# Fitting a nanobody to the bacterial phosphocarrier protein HPr

The nanobody covered a surface of the bacterial phosphocarrier protein HPr where a helix displays hydrophobic side chains, bordered by polar and charged residues on strands and loops.

Target sequence: MIERELTVTNQLGLHARATARLVQLLSGYGCSATLAAKGREVNAKSIMGVMLLAAGRGTKVLLRVDGEDEQACADAVAALFERGFDENP

Starting nanobody: QVQLQESGGGLVQAGGSLRLSCAASGSTFSEFFMGWYRQAPGKEREFVAAIDTDFKTGYRDSVKGRFTISRDNAKNTVYLQMNSLKPEDTAVYYCAADLDVRHGNLLYWGQGTQVTVSS

Computed backbone of the complex, before any changes:
Amino acid sequence: MIERELTVTNQLGLHARATARLVQLLSGYGCSATLAAKGREVNAKSIMGVMLLAAGRGTKVLLRVDGEDEQACADAVAALFERGFDENP
Amino acid sequence: QVQLQESGGGLVQAGGSLRLSCAASGSTFSEFFMGWYRQAPGKEREFVAAIDTDFKTGYRDSVKGRFTISRDNAKNTVYLQMNSLKPEDTAVYYCAADLDVRHGNLLYWGQGTQVTVSS
Repeated sequence: MIERELTVTNQLGLHARATARLVQLLSGYGCSATLAAKGREVNAKSIMGVMLLAAGRGTKVLLRVDGEDEQACADAVAALFERGFDENP
Repeated sequence: QVQLQESGGGLVQAGGSLRLSCAASGSTFSEFFMGWYRQAPGKEREFVAAIDTDFKTGYRDSVKGRFTISRDNAKNTVYLQMNSLKPEDTAVYYCAADLDVRHGNLLYWGQGTQVTVSS
């Protein structure tokens, strides 16, 4: 199990396009994945869950991944956040 | 078990409004995260809106500002108010319920209601 703190840096935050990118990325990994912020933890592979997290720009989220491919999964998700979901800051 | 039944769909001209309802039965409604998805012909089902047990909401970008999700726990009902409708909103709209979004294990679907927006 890997825990990693990530920061939402894109202007629109974890809105629908960014959430779809995250869920699409995670669909390629077998590990379980959760995001936590603002006192809530949601399944990061659930569009409904991530949208309800309401993580805007500047929000720190905790990624938890657990599975055989957890390291690759964590690295890929961290890279997506570091790129700001390929959106403007 | 949860059973979901949508209603309120129909034919409307662009710029018009519709209000969808989803009645839930069989389980404790107030404990469920509720949402709406839609599916247009030849496309995958896509997220529209969700509302949690604390009434926080989330929306697909293309509907934000035009659609409003709400819930009435006394009536075991979730609503989708759709304003400023566009032909691109044409789809079958599905109500969804999830007991535990942390694990994503229990997602129930209604049968869907058709919304058709003519230009």

Numbering runs sequentially along each chain, without an antibody scheme. Target residues are always labelled as such or as HPr's, and all others are the binder's.

At the start, framework residues Y37 and F47, with F33 in CDR1 and A50 in CDR2, covered the patch formed by HPr I47, M48, M51 and L52. Around it, D52 and D54 formed salt bridges with HPr R40, and R102 in CDR3 paired with HPr E41. All structures and binding changes were computed, and none was checked by experiment.

## 1. Positions 54, 101 and 102

Substituting D to W at position 54, V to W at position 101 and R to F at position 102 decreased predicted affinity sharply. The variant could not be placed reliably on HPr. It lacked the charges that had paired with HPr R40 and E41, and the added rings may have crowded the interface.

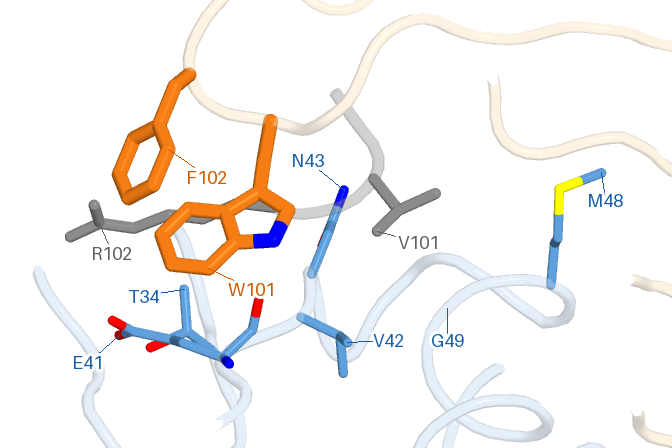
W101 and F102 overlaid on the earlier pose near HPr E41 and N43, with old side chains gray, new ones orange and target residues blue. Throughout, dashed lines are the polar contacts of just the one model drawn; the description keeps to bonds found in a majority of the models.

## 2. Positions 98 and 101

With D to G at position 98 and V to T at position 101, computed binding went far down. No dependable pose emerged. D98 had rested against HPr M48, while V101 only grazed HPr N43. Glycine may have removed that packing and loosened CDR3.

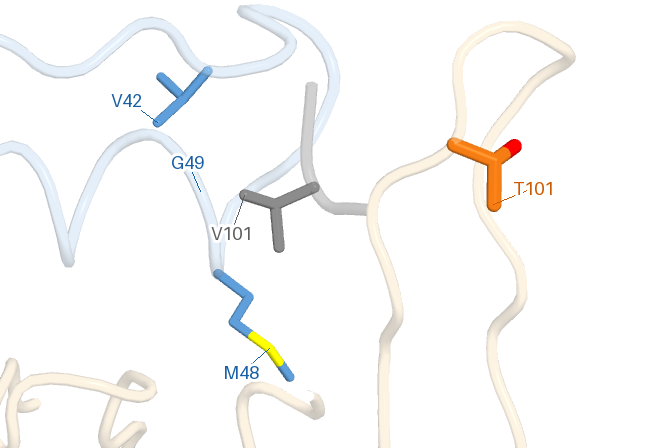
T101 overlaid on the earlier pose, with HPr V42, M48 and G49.

## 3. Positions 35 and 102

G to N at position 35 and R to Y at position 102 brought a large decrease in predicted affinity. The binding mode became uncertain. Asparagine added a polar side chain near the hydrophobic HPr M48, and tyrosine could not form the salt bridge to HPr E41. Either could have mattered.

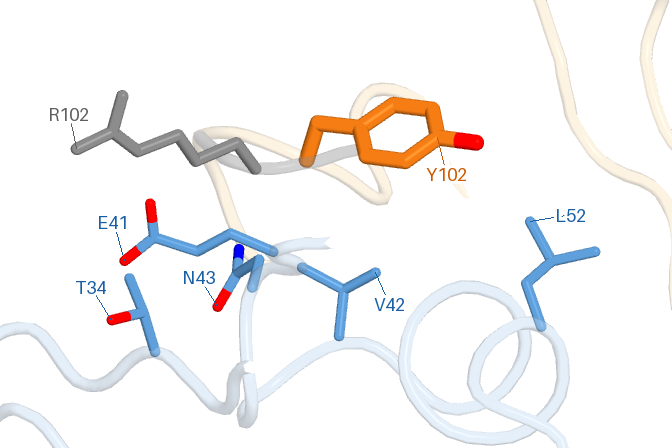
R to Y at position 102, with HPr T34, E41 and N43.

## 4. Position 58

G to A at position 58 increased predicted affinity greatly. In CDR2, glycine had only brushed HPr M51 and L52, whereas alanine packed against both. Its methyl group probably filled a small hydrophobic gap, and the gain came despite R102 approaching the likewise positive HPr R64. This became the best design so far, and A58 was carried forward.

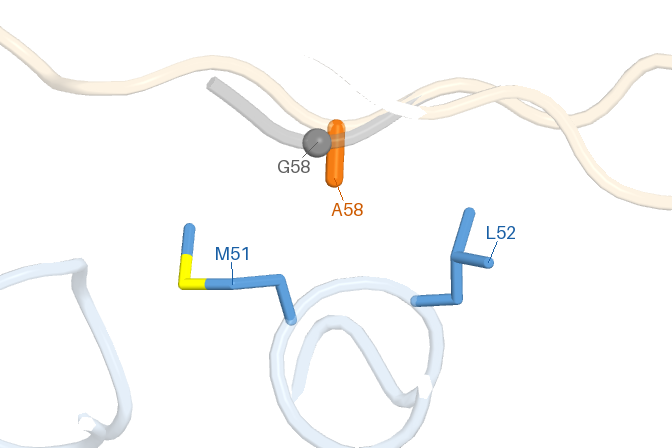
G to A at position 58, with HPr M51 and L52.

## 5. Positions 98 and 100

After D to F at both positions 98 and 100, computed binding went down steeply. No convincing complex was found. In the best design so far, D98 hydrogen-bonded to HPr S46 and lay against HPr M48, while D100 met HPr N43. Phenylalanine could not supply that hydrogen bond, one possible cause.

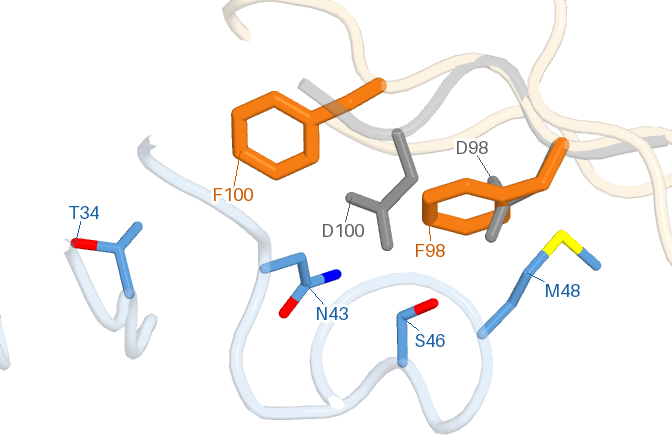
F98 and F100 overlaid on the earlier pose, with HPr N43, S46 and M48.

## 6. Positions 33, 52 and 56

F to T at position 33, D to N at position 52 and K to I at position 56 left predicted affinity about level. Position 33 exchanged contacts with HPr G49 and L52 for packing against HPr M48. The D52 salt bridge to HPr R40 vanished, but so did the positive charge of K56 beside that arginine, so the effects may have cancelled. The substitutions were not kept.

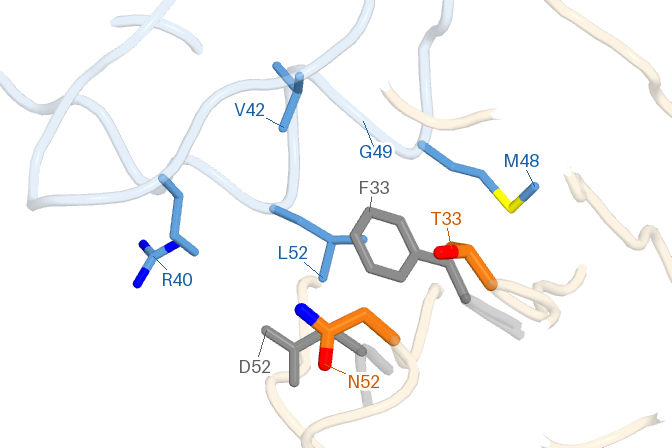
The new T33 and N52, with HPr R40, M48 and L52.

## 7. Positions 52, 57 and 105

This step combined D to W at position 52, T to H at position 57 and N to H at position 105, and predicted affinity decreased greatly. The pose was unresolved. T57 and N105 had made only glancing contacts, but D52 had engaged HPr R40 and L52, where a bulky, uncharged indole may have fitted poorly.

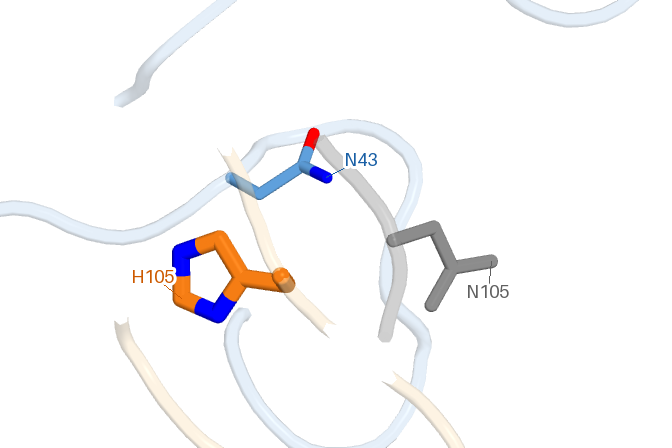
H105 overlaid on the earlier pose, with HPr N43.

## 8. Positions 35 and 57

G to A at position 35 with T to S at position 57 sent computed binding far down. No reliable placement remained. The old contacts, to HPr M48 and L52 respectively, were too faint to explain this, although position 35 may have had no room for a side chain.

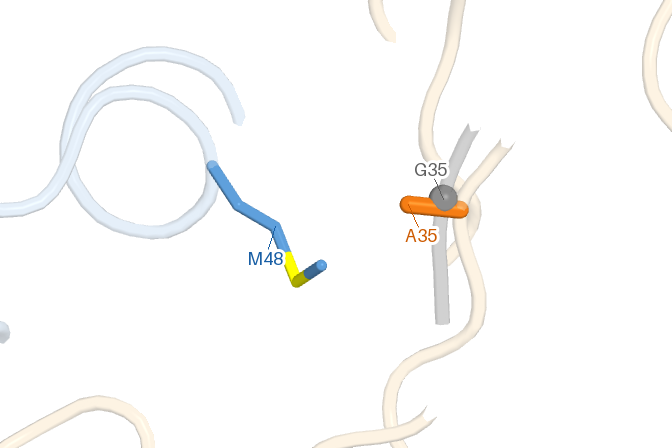
G to A at position 35, with HPr M48.

## 9. Position 54

D to E at position 54 left computed binding essentially unchanged. By now D54 only skimmed HPr R40, and the longer glutamate did the same. Elsewhere, V101 gained a backbone hydrogen bond with HPr N43 and F33 lost its packing against HPr G49. D54 stayed.

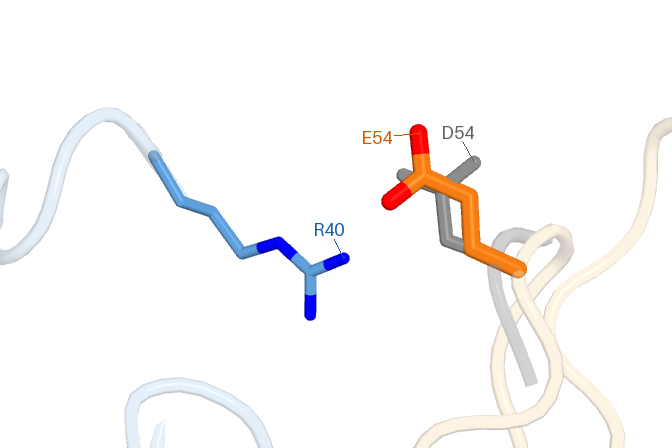
D to E at position 54, with HPr R40.

## 10. Positions 52 and 102

With D to V at position 52 and R to W at position 102, predicted affinity decreased sharply. The complex could not be modelled with confidence. Hydrophobic side chains replaced the partners of HPr R40 and E41, plausibly a poor match for this charged border.

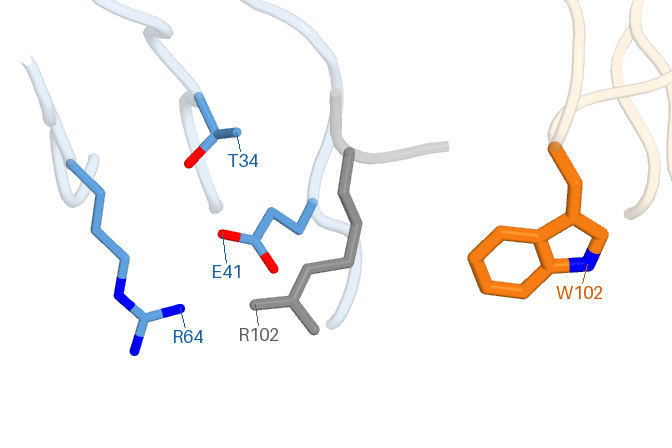
W102 overlaid on the earlier pose, with HPr T34, E41 and R64.

## 11. Positions 33 and 100

F to T at position 33 was paired with D to F at position 100, and computed binding went up. T33 again met HPr M48 in place of HPr G49 and L52. F100 kept the contact with HPr N43 and also reached HPr T34, suggesting that the ring covered more surface. Neither substitution was tested alone, and both joined A58 in the best design so far.

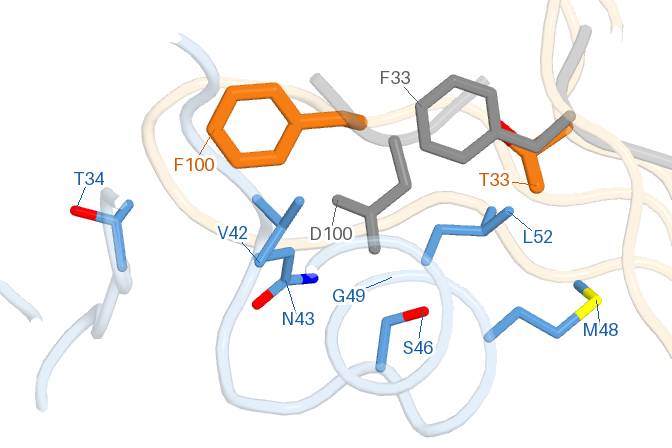
The new T33 and F100, with HPr T34, N43, M48 and L52.

## 12. Positions 96 and 100

A to Y at position 96 and F to S at position 100 produced a large decrease in predicted affinity. No trustworthy pose resulted. Serine removed the ring that had lain against HPr T34 and N43, while tyrosine may have been too large for the space near HPr M48.

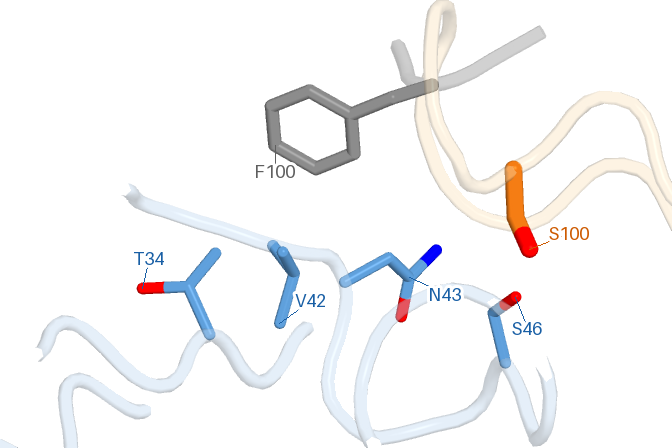
F to S at position 100, with HPr T34 and N43.

## 13. Positions 35 and 98

Following G to H at position 35 and D to Y at position 98, computed binding went down heavily. The variant had no well-defined placement. Both positions bordered HPr M48, so the rings probably crowded it, and the carboxylate that had bonded to HPr S46 was gone.

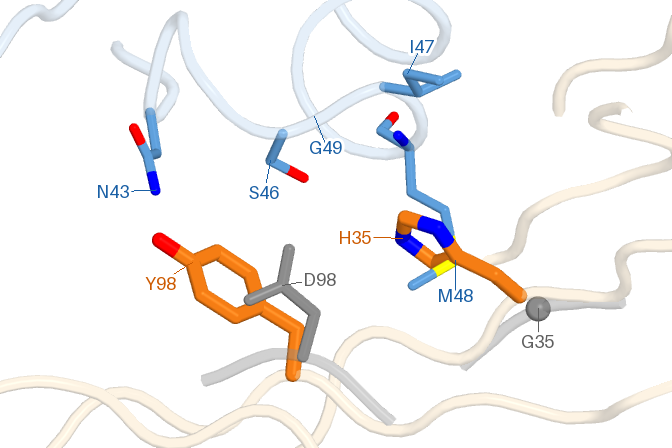
H35 and Y98 overlaid on the earlier pose, with HPr S46 and M48.

## 14. Position 56

K to G at position 56 decreased predicted affinity. It removed a like charge near HPr R40, and D54 regained its salt bridge there, but G104 lost a backbone hydrogen bond to HPr N43. That loss, or a more flexible CDR2, may have outweighed the electrostatic relief.

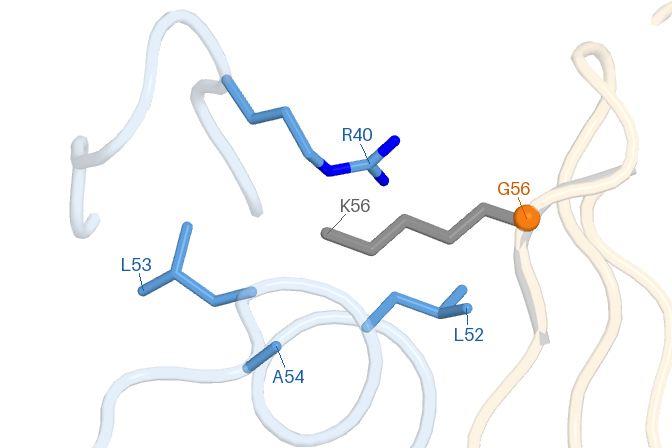
K to G at position 56, with HPr R40 and L52.

## 15. Position 105

With N to S at position 105, computed binding went down. Serine hydrogen-bonded to HPr N43, as asparagine did in the best design so far. The neighbouring G104, however, lost its backbone bond to that residue, a possible source of the cost.

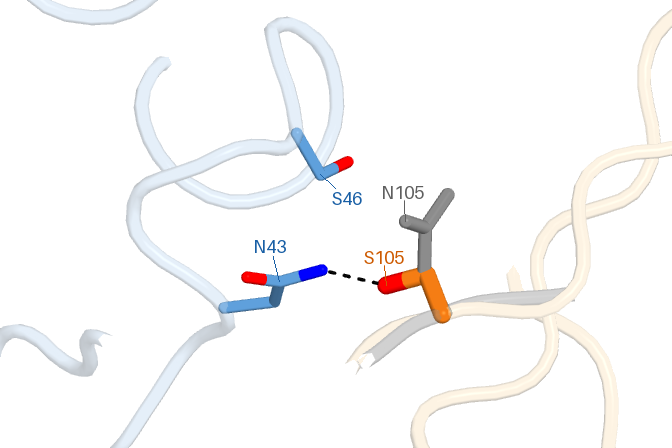
N to S at position 105, with HPr N43 and S46.

## 16. Positions 33 and 35

T to S at position 33 and G to S at position 35 decreased predicted affinity steeply. The pose was left in doubt. Near HPr M48, one substitution removed a methyl group and the other added a polar side chain, both plausibly unsuited to methionine.

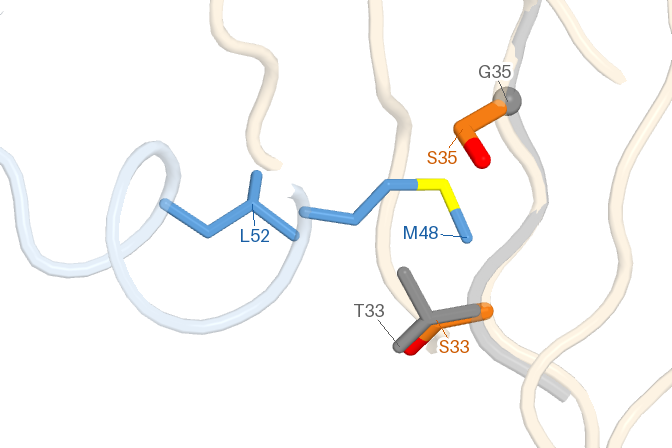
S33 and S35 overlaid on the earlier pose, with HPr M48 and L52.

## 17. Position 57

T to Y at position 57 brought computed binding down. Both side chains made only marginal contact with HPr L52, so the contacts did not explain the result.

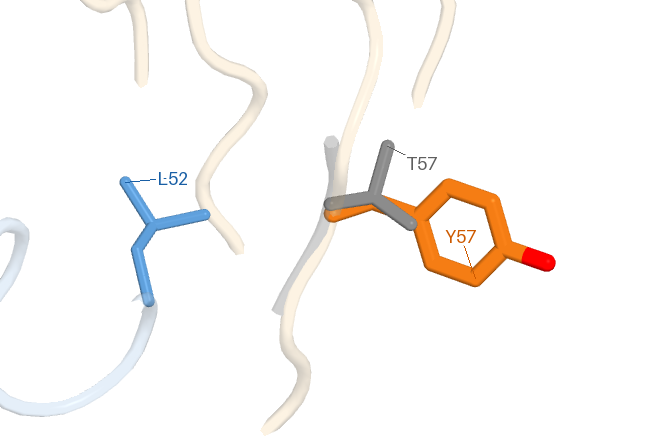
T to Y at position 57, with HPr L52.

## 18. Position 50

A to W at position 50 caused a large decrease in predicted affinity. No credible pose was found. Alanine had nestled against HPr M48 and L52 in the middle of the interface, where tryptophan, though hydrophobic, was probably much too big.

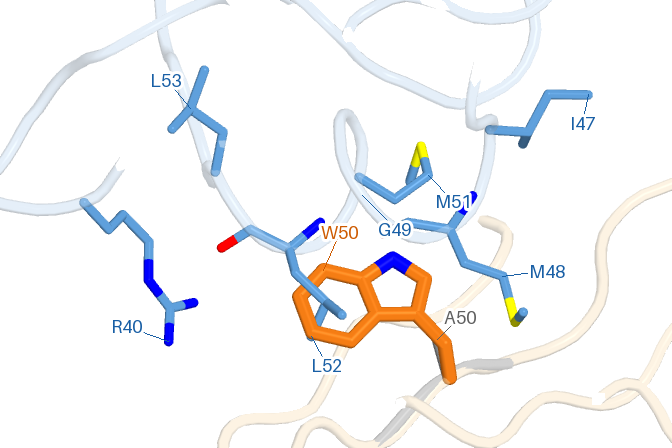
W50 overlaid on the earlier pose, with HPr M48, M51 and L52.

## 19. Positions 56, 98 and 105

K to G at position 56, D to E at position 98 and N to S at position 105 together increased predicted affinity, and all were kept. E98 retained the hydrogen bond to HPr S46 and the packing against HPr M48. G56 removed the like charge near HPr R40, and S105 still bonded to HPr N43, although G104 no longer did.

G56 and S105 had each been unfavorable alone. The longer glutamate may have reached its partners more comfortably, or the substitutions may have depended on one another. The contacts did not settle which.

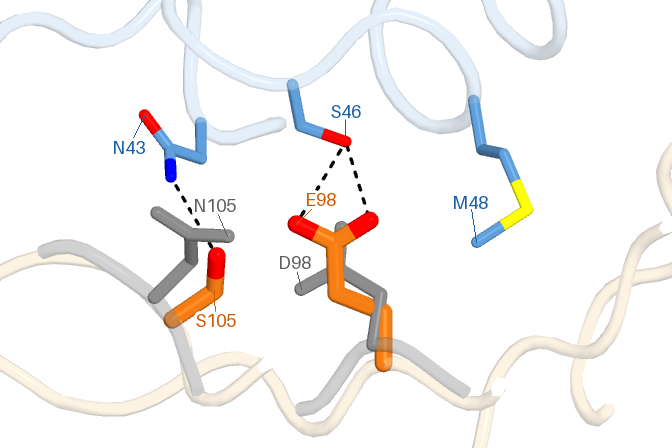
The new E98 and S105, with HPr N43, S46 and M48.

## What HPr wants from a binder

The best design overall came from step 19 and carried T33, G56, A58, E98, F100 and S105. Its predicted affinity was far above that of the start, and its interface was modelled with confidence.

Final nanobody: QVQLQESGGGLVQAGGSLRLSCAASGSTFSEFTMGWYRQAPGKEREFVAAIDTDFGTAYRDSVKGRFTISRDNAKNTVYLQMNSLKPEDTAVYYCAAELFVRHGSLLYWGQGTQVTVSS

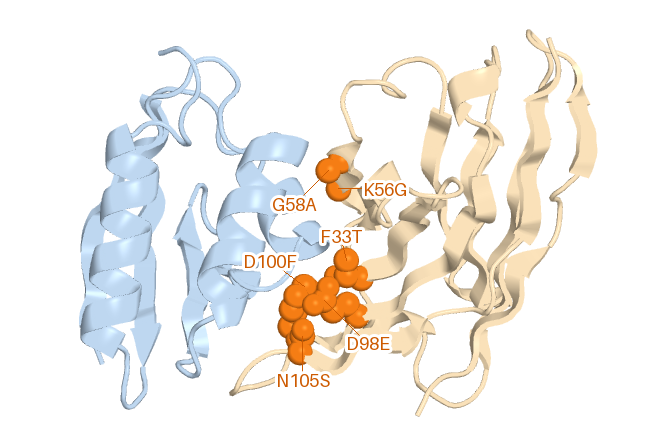
The final complex, with HPr pale blue, the binder pale orange and side chains that differ from the start as orange spheres.

The predictions favored a close, largely hydrophobic fit around HPr M48, M51 and L52, built from aromatic Y37 and F47 and the smaller T33, A50 and A58. The methyl group at position 58 gave the clearest single gain. At the border, the favored design had an acid at position 52 for HPr R40, glutamate at 98 for HPr S46, and both a ring at 100 and a small hydrogen-bonding side chain at 105 for HPr N43.

The predictions argued against tryptophan at position 50 and tyrosine at 57. Computed binding also went far down whenever G35 was replaced, position 98 lost its acid or R102 became aromatic, although those substitutions always came with others, so their individual costs remained uncertain.